# Reviewing a minibinder against the ribonuclease VapC

The binder covers a surface of the bacterial ribonuclease VapC where a hydrophobic patch on the helices lies between charged side chains and an acidic loop.

Target sequence: MSFVLDASVVVAWLLDDEDDPVARAVLERLASEAALVPQAWHVEVRSALLGAERRGRLQPAQADDCLGRARELPVQTDSSPDLDRAFALARARRLSVYDALYLELALRTGTPLATLDRALTGAARAESVGLVRGSTSPDSA

Starting binder, 82 residues: GIEEDVRRILAFLRRENPALFRKHRLLYRMLGGRPKGLRYFFKVLYRDLAALDDPESQAFARVAERRVREVERMLRREARAR

Structure prediction before any mutation:
């Protein structure tokens, strides 16, 4: 089964050397499933990497390496977002339109969402979109 | 060292358990460049290998477990150097 992958999770894998149980669980799940992403995901990942470089957190070669690793992720890019629905979701749930694209994709495809963003987590719950959860074991249920 | 052990274990998994190979190649690619990520990688690798019944998997599980301890020592030394 697929899931929608927010860029915040990828940034955690590449840039943060802190344990986050949700981020770890998502990566393990991605090993057996492809993720769905909006087109904006590709822009957001690049923006985060370039921002880290500009703040001096990454040297240019390190940012290039991180981008190369992100390109290897098994993602499928959505090509047909309902932008009017995304706008309505953004308004109703007080999200950026960029964040609402993730929610719109999850709703349209009936798939759970993986995110570390608290606002997007809250909006997903309000819309009854499933969330990929962290655990002490990958699938101990 | 660490890179050589990872290469050997992944080659073994590529032959014997392709699903675990894909999982651990991805985990190493994403997490292996930083100490805490590397620790997590070896913990998951240990767990998955230890769950298999064959002797070669069990031998590699012991290698992974040893590497967890090695990386934990590295992290403690880095913490004290501050």

On the target, Trp13, Leu27, Leu30, Ala31 and Leu73 form the patch. The loop runs from Asp16 to Asp19, while Arg24, Glu28, Asp65, Arg69 and Glu72 add charges around the rim. The binder meets this surface with its second and third helices and the loop joining them.

All structures and outcomes here are computational predictions, and none has been measured experimentally. Each variant makes its changes in the running best, initially the starting binder, and is compared with it.

## 1. Arg22Met and Leu31Tyr

Together, Arg22Met and Leu31Tyr are expected to reduce affinity, so neither is kept. Binder position 22 has no steady target contact before or after. Tyr31 retains the leucine's packing on target Leu27 and adds Trp13, while binder Val44 loses touch with target Glu28. These mixed shifts do not clearly explain the decline.

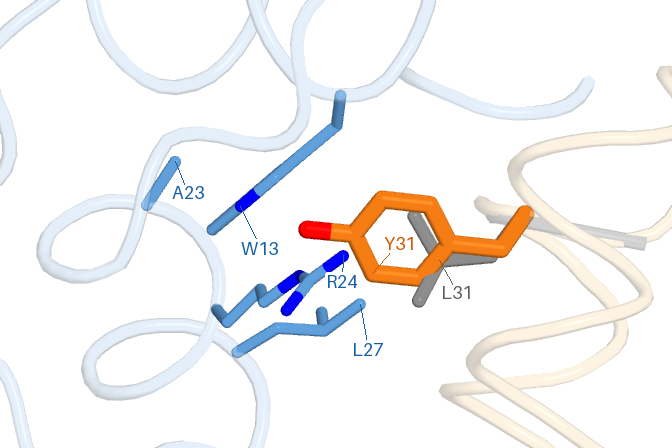
Leu31Tyr is shown with target Trp13, Ala23, Arg24 and Leu27, with the old side chain gray, the new one orange and target residues blue. Each close-up shows one of several predicted models, with close polar atoms joined by dashes; some don't hold up in repeat predictions, and the text doesn't count them.

## 2. Arg29Leu and Met30Tyr

With Arg29Leu and Met30Tyr, the modelled interface deteriorates sharply, and the binder can no longer be placed reliably. In the running best, Arg29 forms salt bridges with target Asp65 and Glu72, and Met30 lies against target Leu27, Arg69 and Leu73. Leucine cannot make those bridges, and a rigid tyrosine may fit poorly where flexible methionine sits. Either could be responsible, and both are discarded.

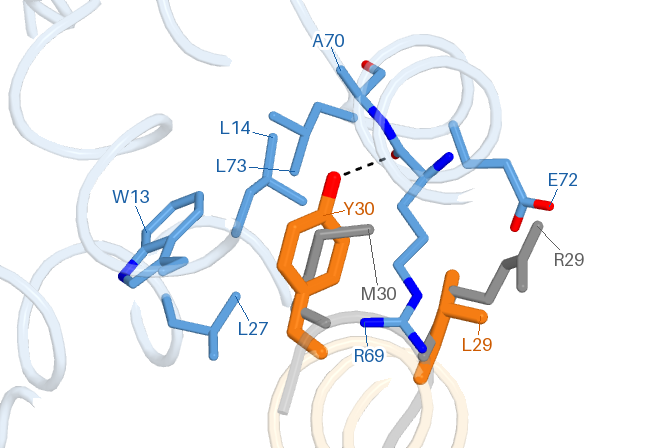
Arg29Leu and Met30Tyr are shown with target residues including Leu27, Arg69, Glu72 and Leu73.

## 3. Val44Lys and Arg47Val

Val44Lys with Arg47Val leaves predicted affinity about the same and is not adopted. On the third helix, Lys44 keeps valine's contact with target Glu28, adds a salt bridge to it and reaches Pro138. Binder Lys23 loses its own bridge to Glu28, so the glutamate may simply have switched partners. Val47 gives up only a glancing contact with target residues 136 to 138.

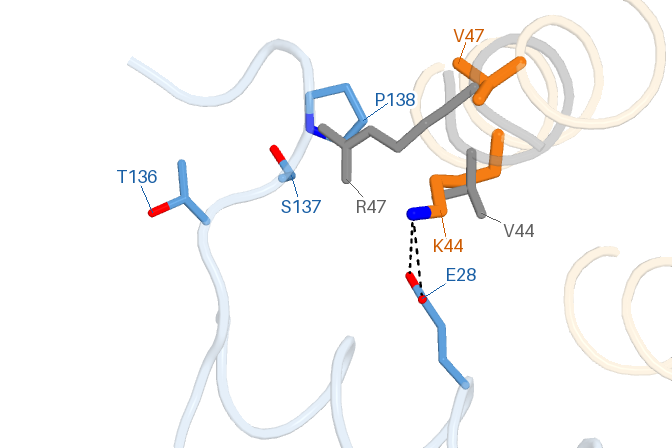
Val44Lys and Arg47Val are shown with target Glu28, Thr136, Ser137 and Pro138.

## 4. Leu27Met and Arg34Pro

The modelled interface holds level with Leu27Met and Arg34Pro, and the running best stands. Binder Leu27 rests on target Leu27 and Glu28, whereas methionine only grazes the leucine. In the binder's loop, proline loses arginine's contact with target Asp17 but also removes a positive charge near target Arg57. Neither original side chain appears essential here.

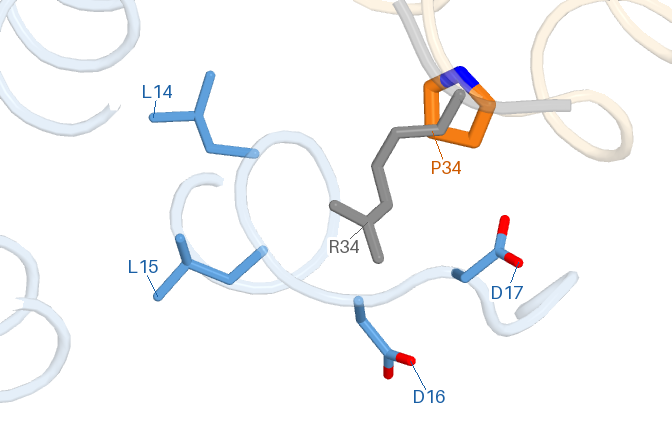
Arg34Pro is shown beside target Leu14, Leu15, Asp16 and Asp17.

## 5. Leu31Ile and Lys36Tyr

Leu31Ile and Lys36Tyr bring no appreciable shift in expected affinity and are set aside. Ile31 touches target Trp13 as well as Leu27. Tyr36, on the third helix, keeps the packing and backbone hydrogen bond to target Asp17 and extends to Asp19. A main-chain bond does not require lysine, which may explain why the swap is tolerated.

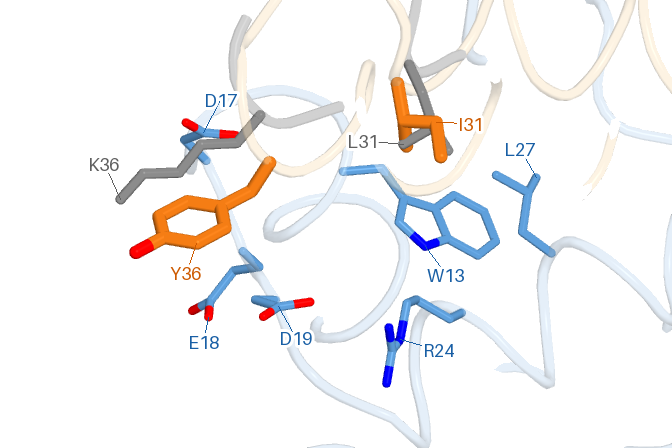
Leu31Ile and Lys36Tyr are shown with target residues including Trp13, Asp17, Asp19 and Leu27.

## 6. Arg34Asp and Arg47His

Combining Arg34Asp with Arg47His is expected to reduce affinity greatly, and neither is retained. No dependable bound structure emerges. Both arginines have already been replaced without a net penalty, so the incoming residues are the likelier problem. Aspartate would put negative charge beside target Asp16 and Asp17, making repulsion plausible, although His47 cannot be excluded.

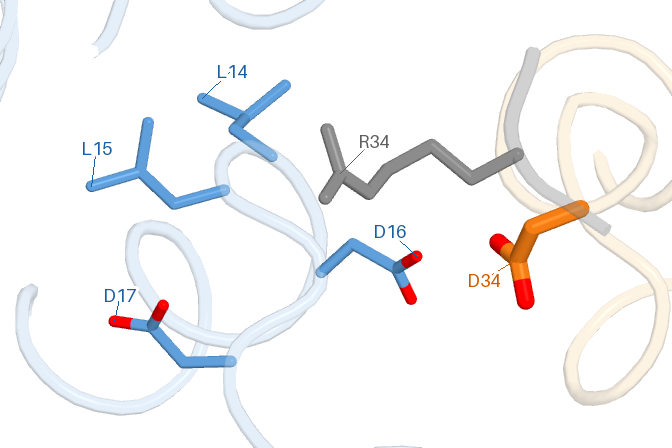
Arg34Asp is shown next to the target stretch from Leu14 to Asp17.

## 7. Leu31Arg and Arg34Tyr

Predicted affinity is essentially unchanged by Leu31Arg and Arg34Tyr, which are not carried forward. Arg31 still touches target Leu27 and adds hydrogen bonds to the backbone of Trp13, Asp16 and Glu18. Tyr34 keeps the contact with target Asp17 and bonds to the Leu14 backbone. The new bonds may only repay the cost of taking these polar groups out of water.

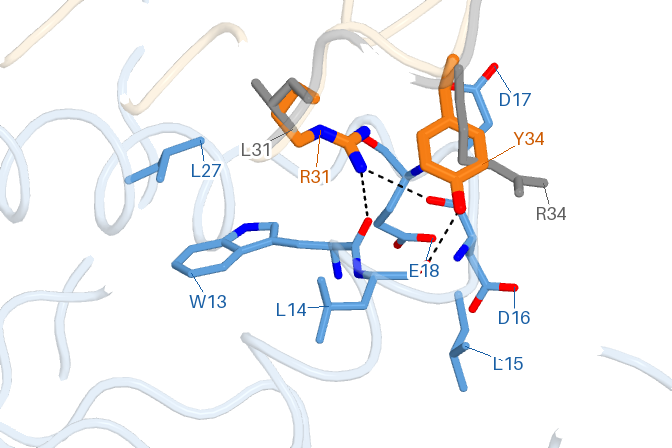
Leu31Arg and Arg34Tyr are shown with target Trp13 through Glu18 and Leu27.

## 8. Leu31Ala and Arg34Leu

Leu31Ala plus Arg34Leu produces a comparable modelled interface, so the running best stays. Alanine loses the packing on target Leu27 and only brushes Arg69, while Leu34 lies on target Asp16 instead of Asp17. Binder Gly37 and Tyr40 gain hydrogen bonds to target Asp16 and the Arg24 backbone, respectively. That rearrangement may offset the smaller side chain.

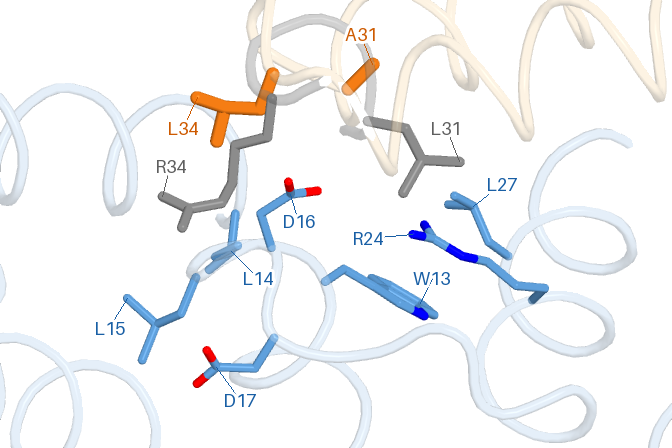
Leu31Ala and Arg34Leu are shown with target residues including Trp13, Asp16, Asp17 and Leu27.

## 9. Leu26Met and Arg39Ala

Leu26Met and Arg39Ala are expected to leave affinity much as it is, and neither is kept. Met26 covers target Leu27, Leu30 and Ala31 just as leucine does. Ala39 loses the salt bridge to target Asp19, while binder Met30 gains contact with target Trp13 and Leu14. The bridge either contributes little or is compensated for.

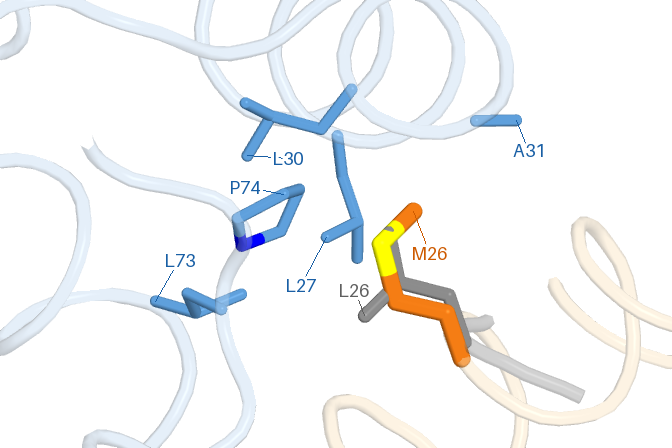
Leu26Met is shown with target Leu27, Leu30, Ala31, Leu73 and Pro74.

## 10. Arg25Met and Arg34Glu

The modelled interface deteriorates with Arg25Met and Arg34Glu, leaving the binder's placement uncertain. Methionine cannot maintain Arg25's salt bridge to target Glu72, and glutamate again brings an acid toward the target's acidic loop. This resembles the Asp34 result, but the two changes cannot be separated. Both are dropped.

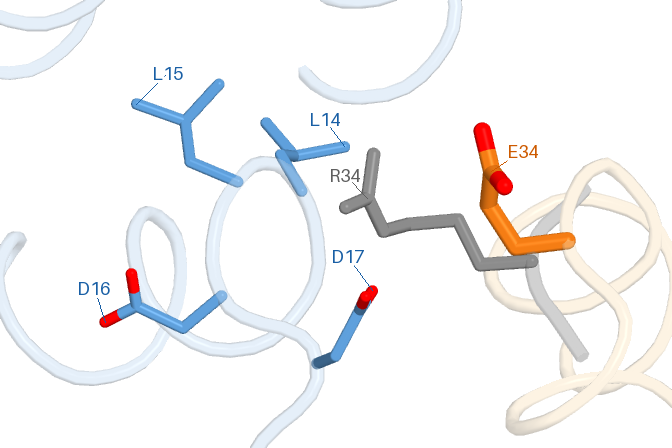
Arg34Glu is shown alongside target Leu14, Leu15, Asp16 and Asp17.

## 11. Leu31Phe and Arg34His

Leu31Phe with Arg34His is expected to reduce affinity substantially and is rejected. The model gives no trustworthy arrangement in which to see what replaces the contacts with target Leu27 and Asp17. Both binder positions have accepted quite different side chains, so neither size nor charge offers a simple explanation.

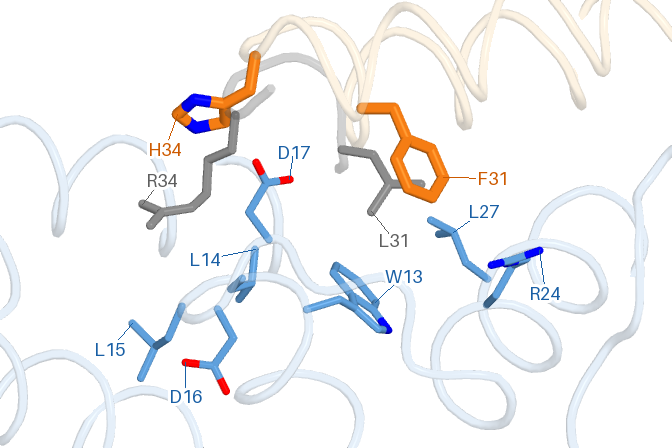
Leu31Phe and Arg34His are shown with target residues including Trp13, Asp16, Asp17 and Leu27.

## 12. His24Gly and Tyr40Phe

With His24Gly and Tyr40Phe, the modelled interface improves, and this variant becomes the running best. Binder position 24 makes no steady target contact in either form. Phe40 keeps the ring against target Arg24 but loses tyrosine's hydrogen bond to Glu28. Meanwhile, binder Leu31 reaches target Trp13, and Arg34 bonds to that residue's backbone, though it also nears the like charge of target Arg69. Losing the hydroxyl may let the binder settle more closely, but the glycine could also matter.

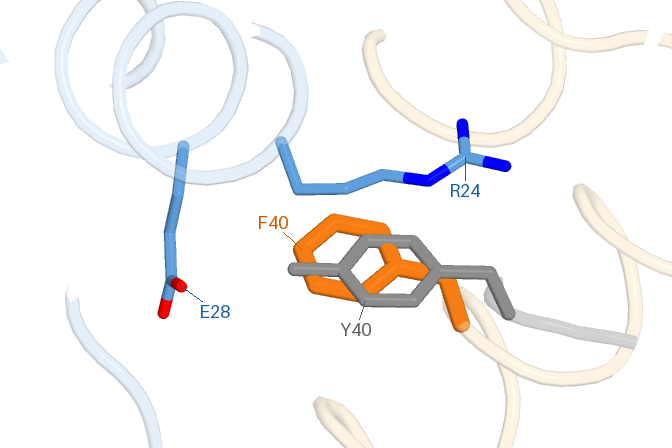
Tyr40Phe is shown with target Arg24 and Glu28.

## 13. Arg22Met and Lys36Val

Arg22Met paired with Lys36Val is expected to reduce affinity, so the running best is retained. Position 22 again stays clear of the target. Lys36 now spans target Asp17, Glu18 and Asp19, whereas the shorter valine touches only Asp17 and loses the backbone hydrogen bond. Binder Arg29 also loses its backbone bond to target Arg69. The lost contacts could matter, but both variants containing Met22 have fared poorly, which raises the possibility of an indirect effect.

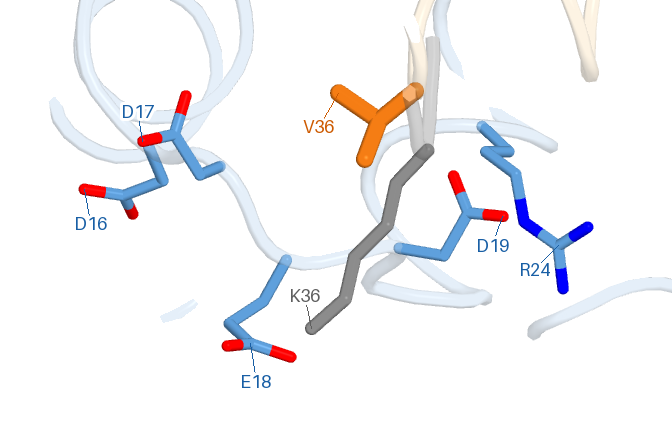
Lys36Val is shown with target Asp16 through Asp19 and Arg24.

## 14. Leu26Ile and Val44Lys

Leu26Ile and Val44Lys make the modelled interface deteriorate severely, with no convincing binding geometry, and are discarded. Binder Leu26 sits on target Leu27, Leu30 and Ala31, and Val44 on Glu28. Lys44 was tolerated earlier, albeit in a different sequence, so suspicion falls on isoleucine. Its branch close to the backbone may suit this helix and patch less well than leucine or methionine.

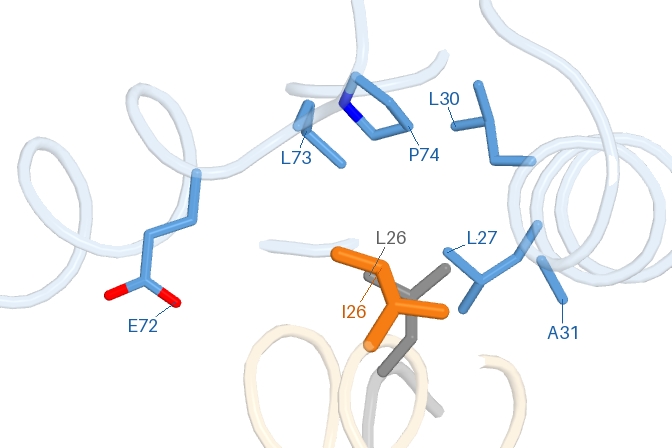
Leu26Ile is shown with target residues including Leu27, Leu30, Ala31 and Leu73.

## 15. Leu31Tyr and Lys36Val

Together, Leu31Tyr and Lys36Val are expected to enhance affinity, and both enter the running best. Tyr31 packs on target Trp13 and Leu27, giving up leucine's contact with Arg24, and Val36 again touches only Asp17. Binder Phe40 gains target Leu27, and Arg34 is no longer close to target Arg69. Better packing and less repulsion may explain the gain.

Each change previously fared worse alongside Arg22Met. That points toward Met22 as the liability, although the Tyr31 comparison also involves a different parent sequence.

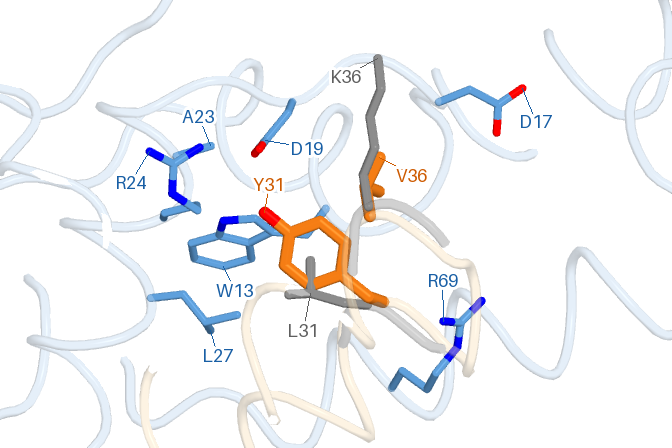
Leu31Tyr and Lys36Val are shown with target residues including Trp13, Asp17, Arg24 and Leu27.

## 16. Phe12Tyr and Leu27Val

The modelled interface improves with Phe12Tyr and Leu27Val, giving a new running best. Position 12, on the binder's first helix, has no steady target contact with either ring. Val27 preserves the packing on target Leu27. Binder Phe40 gains target Glu28, while Leu26 loses target Ala31. The smaller valine may allow closer seating, but these modest shifts do not establish which change helps.

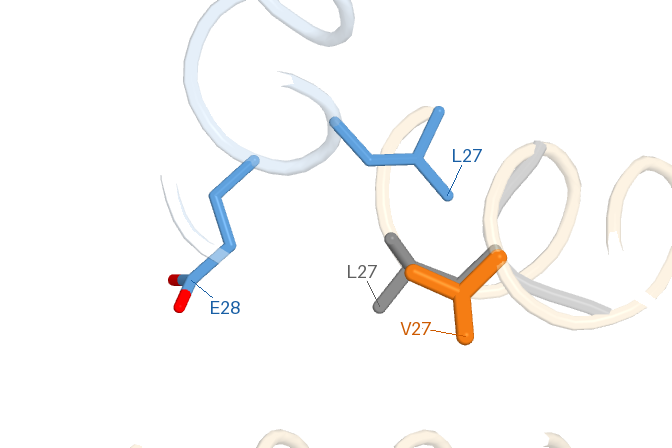
Leu27Val is shown with target Leu27 and Glu28.

## 17. Val27Met and Phe40Asp

Val27Met and Phe40Asp are expected to reduce affinity markedly, and neither is adopted. Met27 still packs on target Leu27. Asp40 forms a salt bridge with target Arg24, but loses the ring's contacts with Leu27 and Glu28 and sits near the like charge of Asp19. Binder Arg34 also returns toward target Arg69. Since Met27 was tolerated earlier, the likelier cause is exchanging aromatic packing for an acid in partly acidic surroundings.

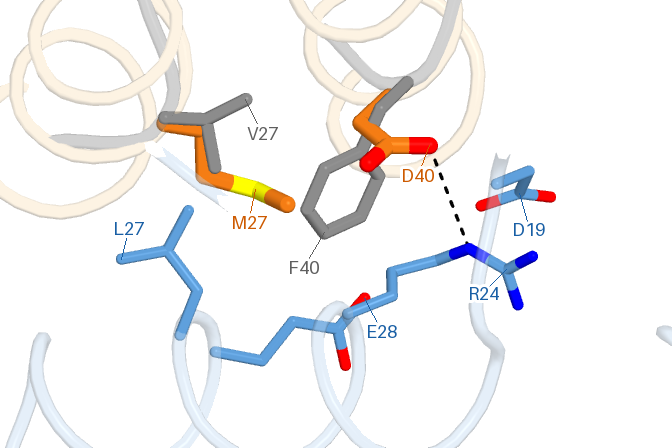
Val27Met and Phe40Asp are shown with target Asp19, Arg24, Leu27 and Glu28.

## The resulting design

The best design overall is variant 16, which carries Phe12Tyr, His24Gly, Leu27Val, Leu31Tyr, Lys36Val and Tyr40Phe. Its interface is confidently modelled, and its predicted affinity is far better than that of the start.

Final sequence: GIEEDVRRILAYLRRENPALFRKGRLVYRMYGGRPVGLRFFFKVLYRDLAALDDPESQAFARVAERRVREVERMLRREARAR

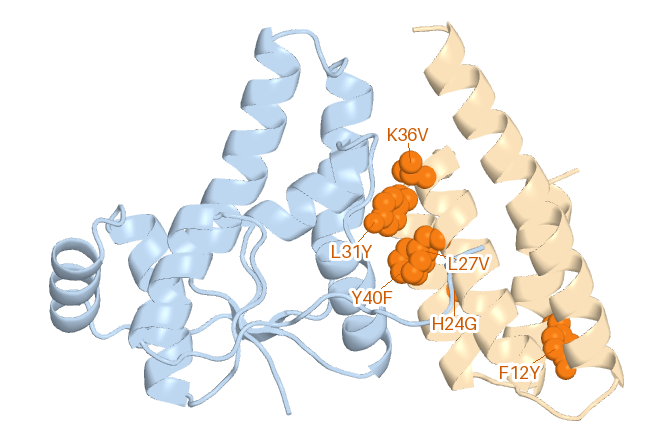
The final complex is shown with the target pale blue, the binder pale orange and the side chains that differ from the start as orange spheres.

## What the predictions favor on this target

The predictions favor hydrophobic coverage centred on target Leu27, which binder Leu26, Val27, Met30, Tyr31 and Phe40 all touch. Position 26 suits leucine or methionine, and position 27 needs no more bulk than valine. Met30 and Tyr31 extend the coverage to target Trp13, although position 31 tolerates varied side chains. Position 40 favors a nonpolar ring against target Arg24, Leu27 and Glu28.

Around this centre, the favored design offers positive charges to the target's acids. Binder Arg29 pairs with Asp65 and Glu72, Lys23 and Arg47 with Glu28, and Arg39 with Asp19, though the last two arginines appear replaceable. Binder Arg34 bonds to the backbone of target Trp13, Leu14 and Asp16, and valine suffices at position 36.

The predictions argue against acids at binder positions 34 and 40, isoleucine at 26, methionine at 22, and the pairs Leu29 with Tyr30 and Phe31 with His34. Because every change was made with a partner, the warnings about single residues remain inferences. Extra salt bridges and hydrogen bonds do not reliably raise predicted affinity here, so the hydrophobic packing is worth preserving first.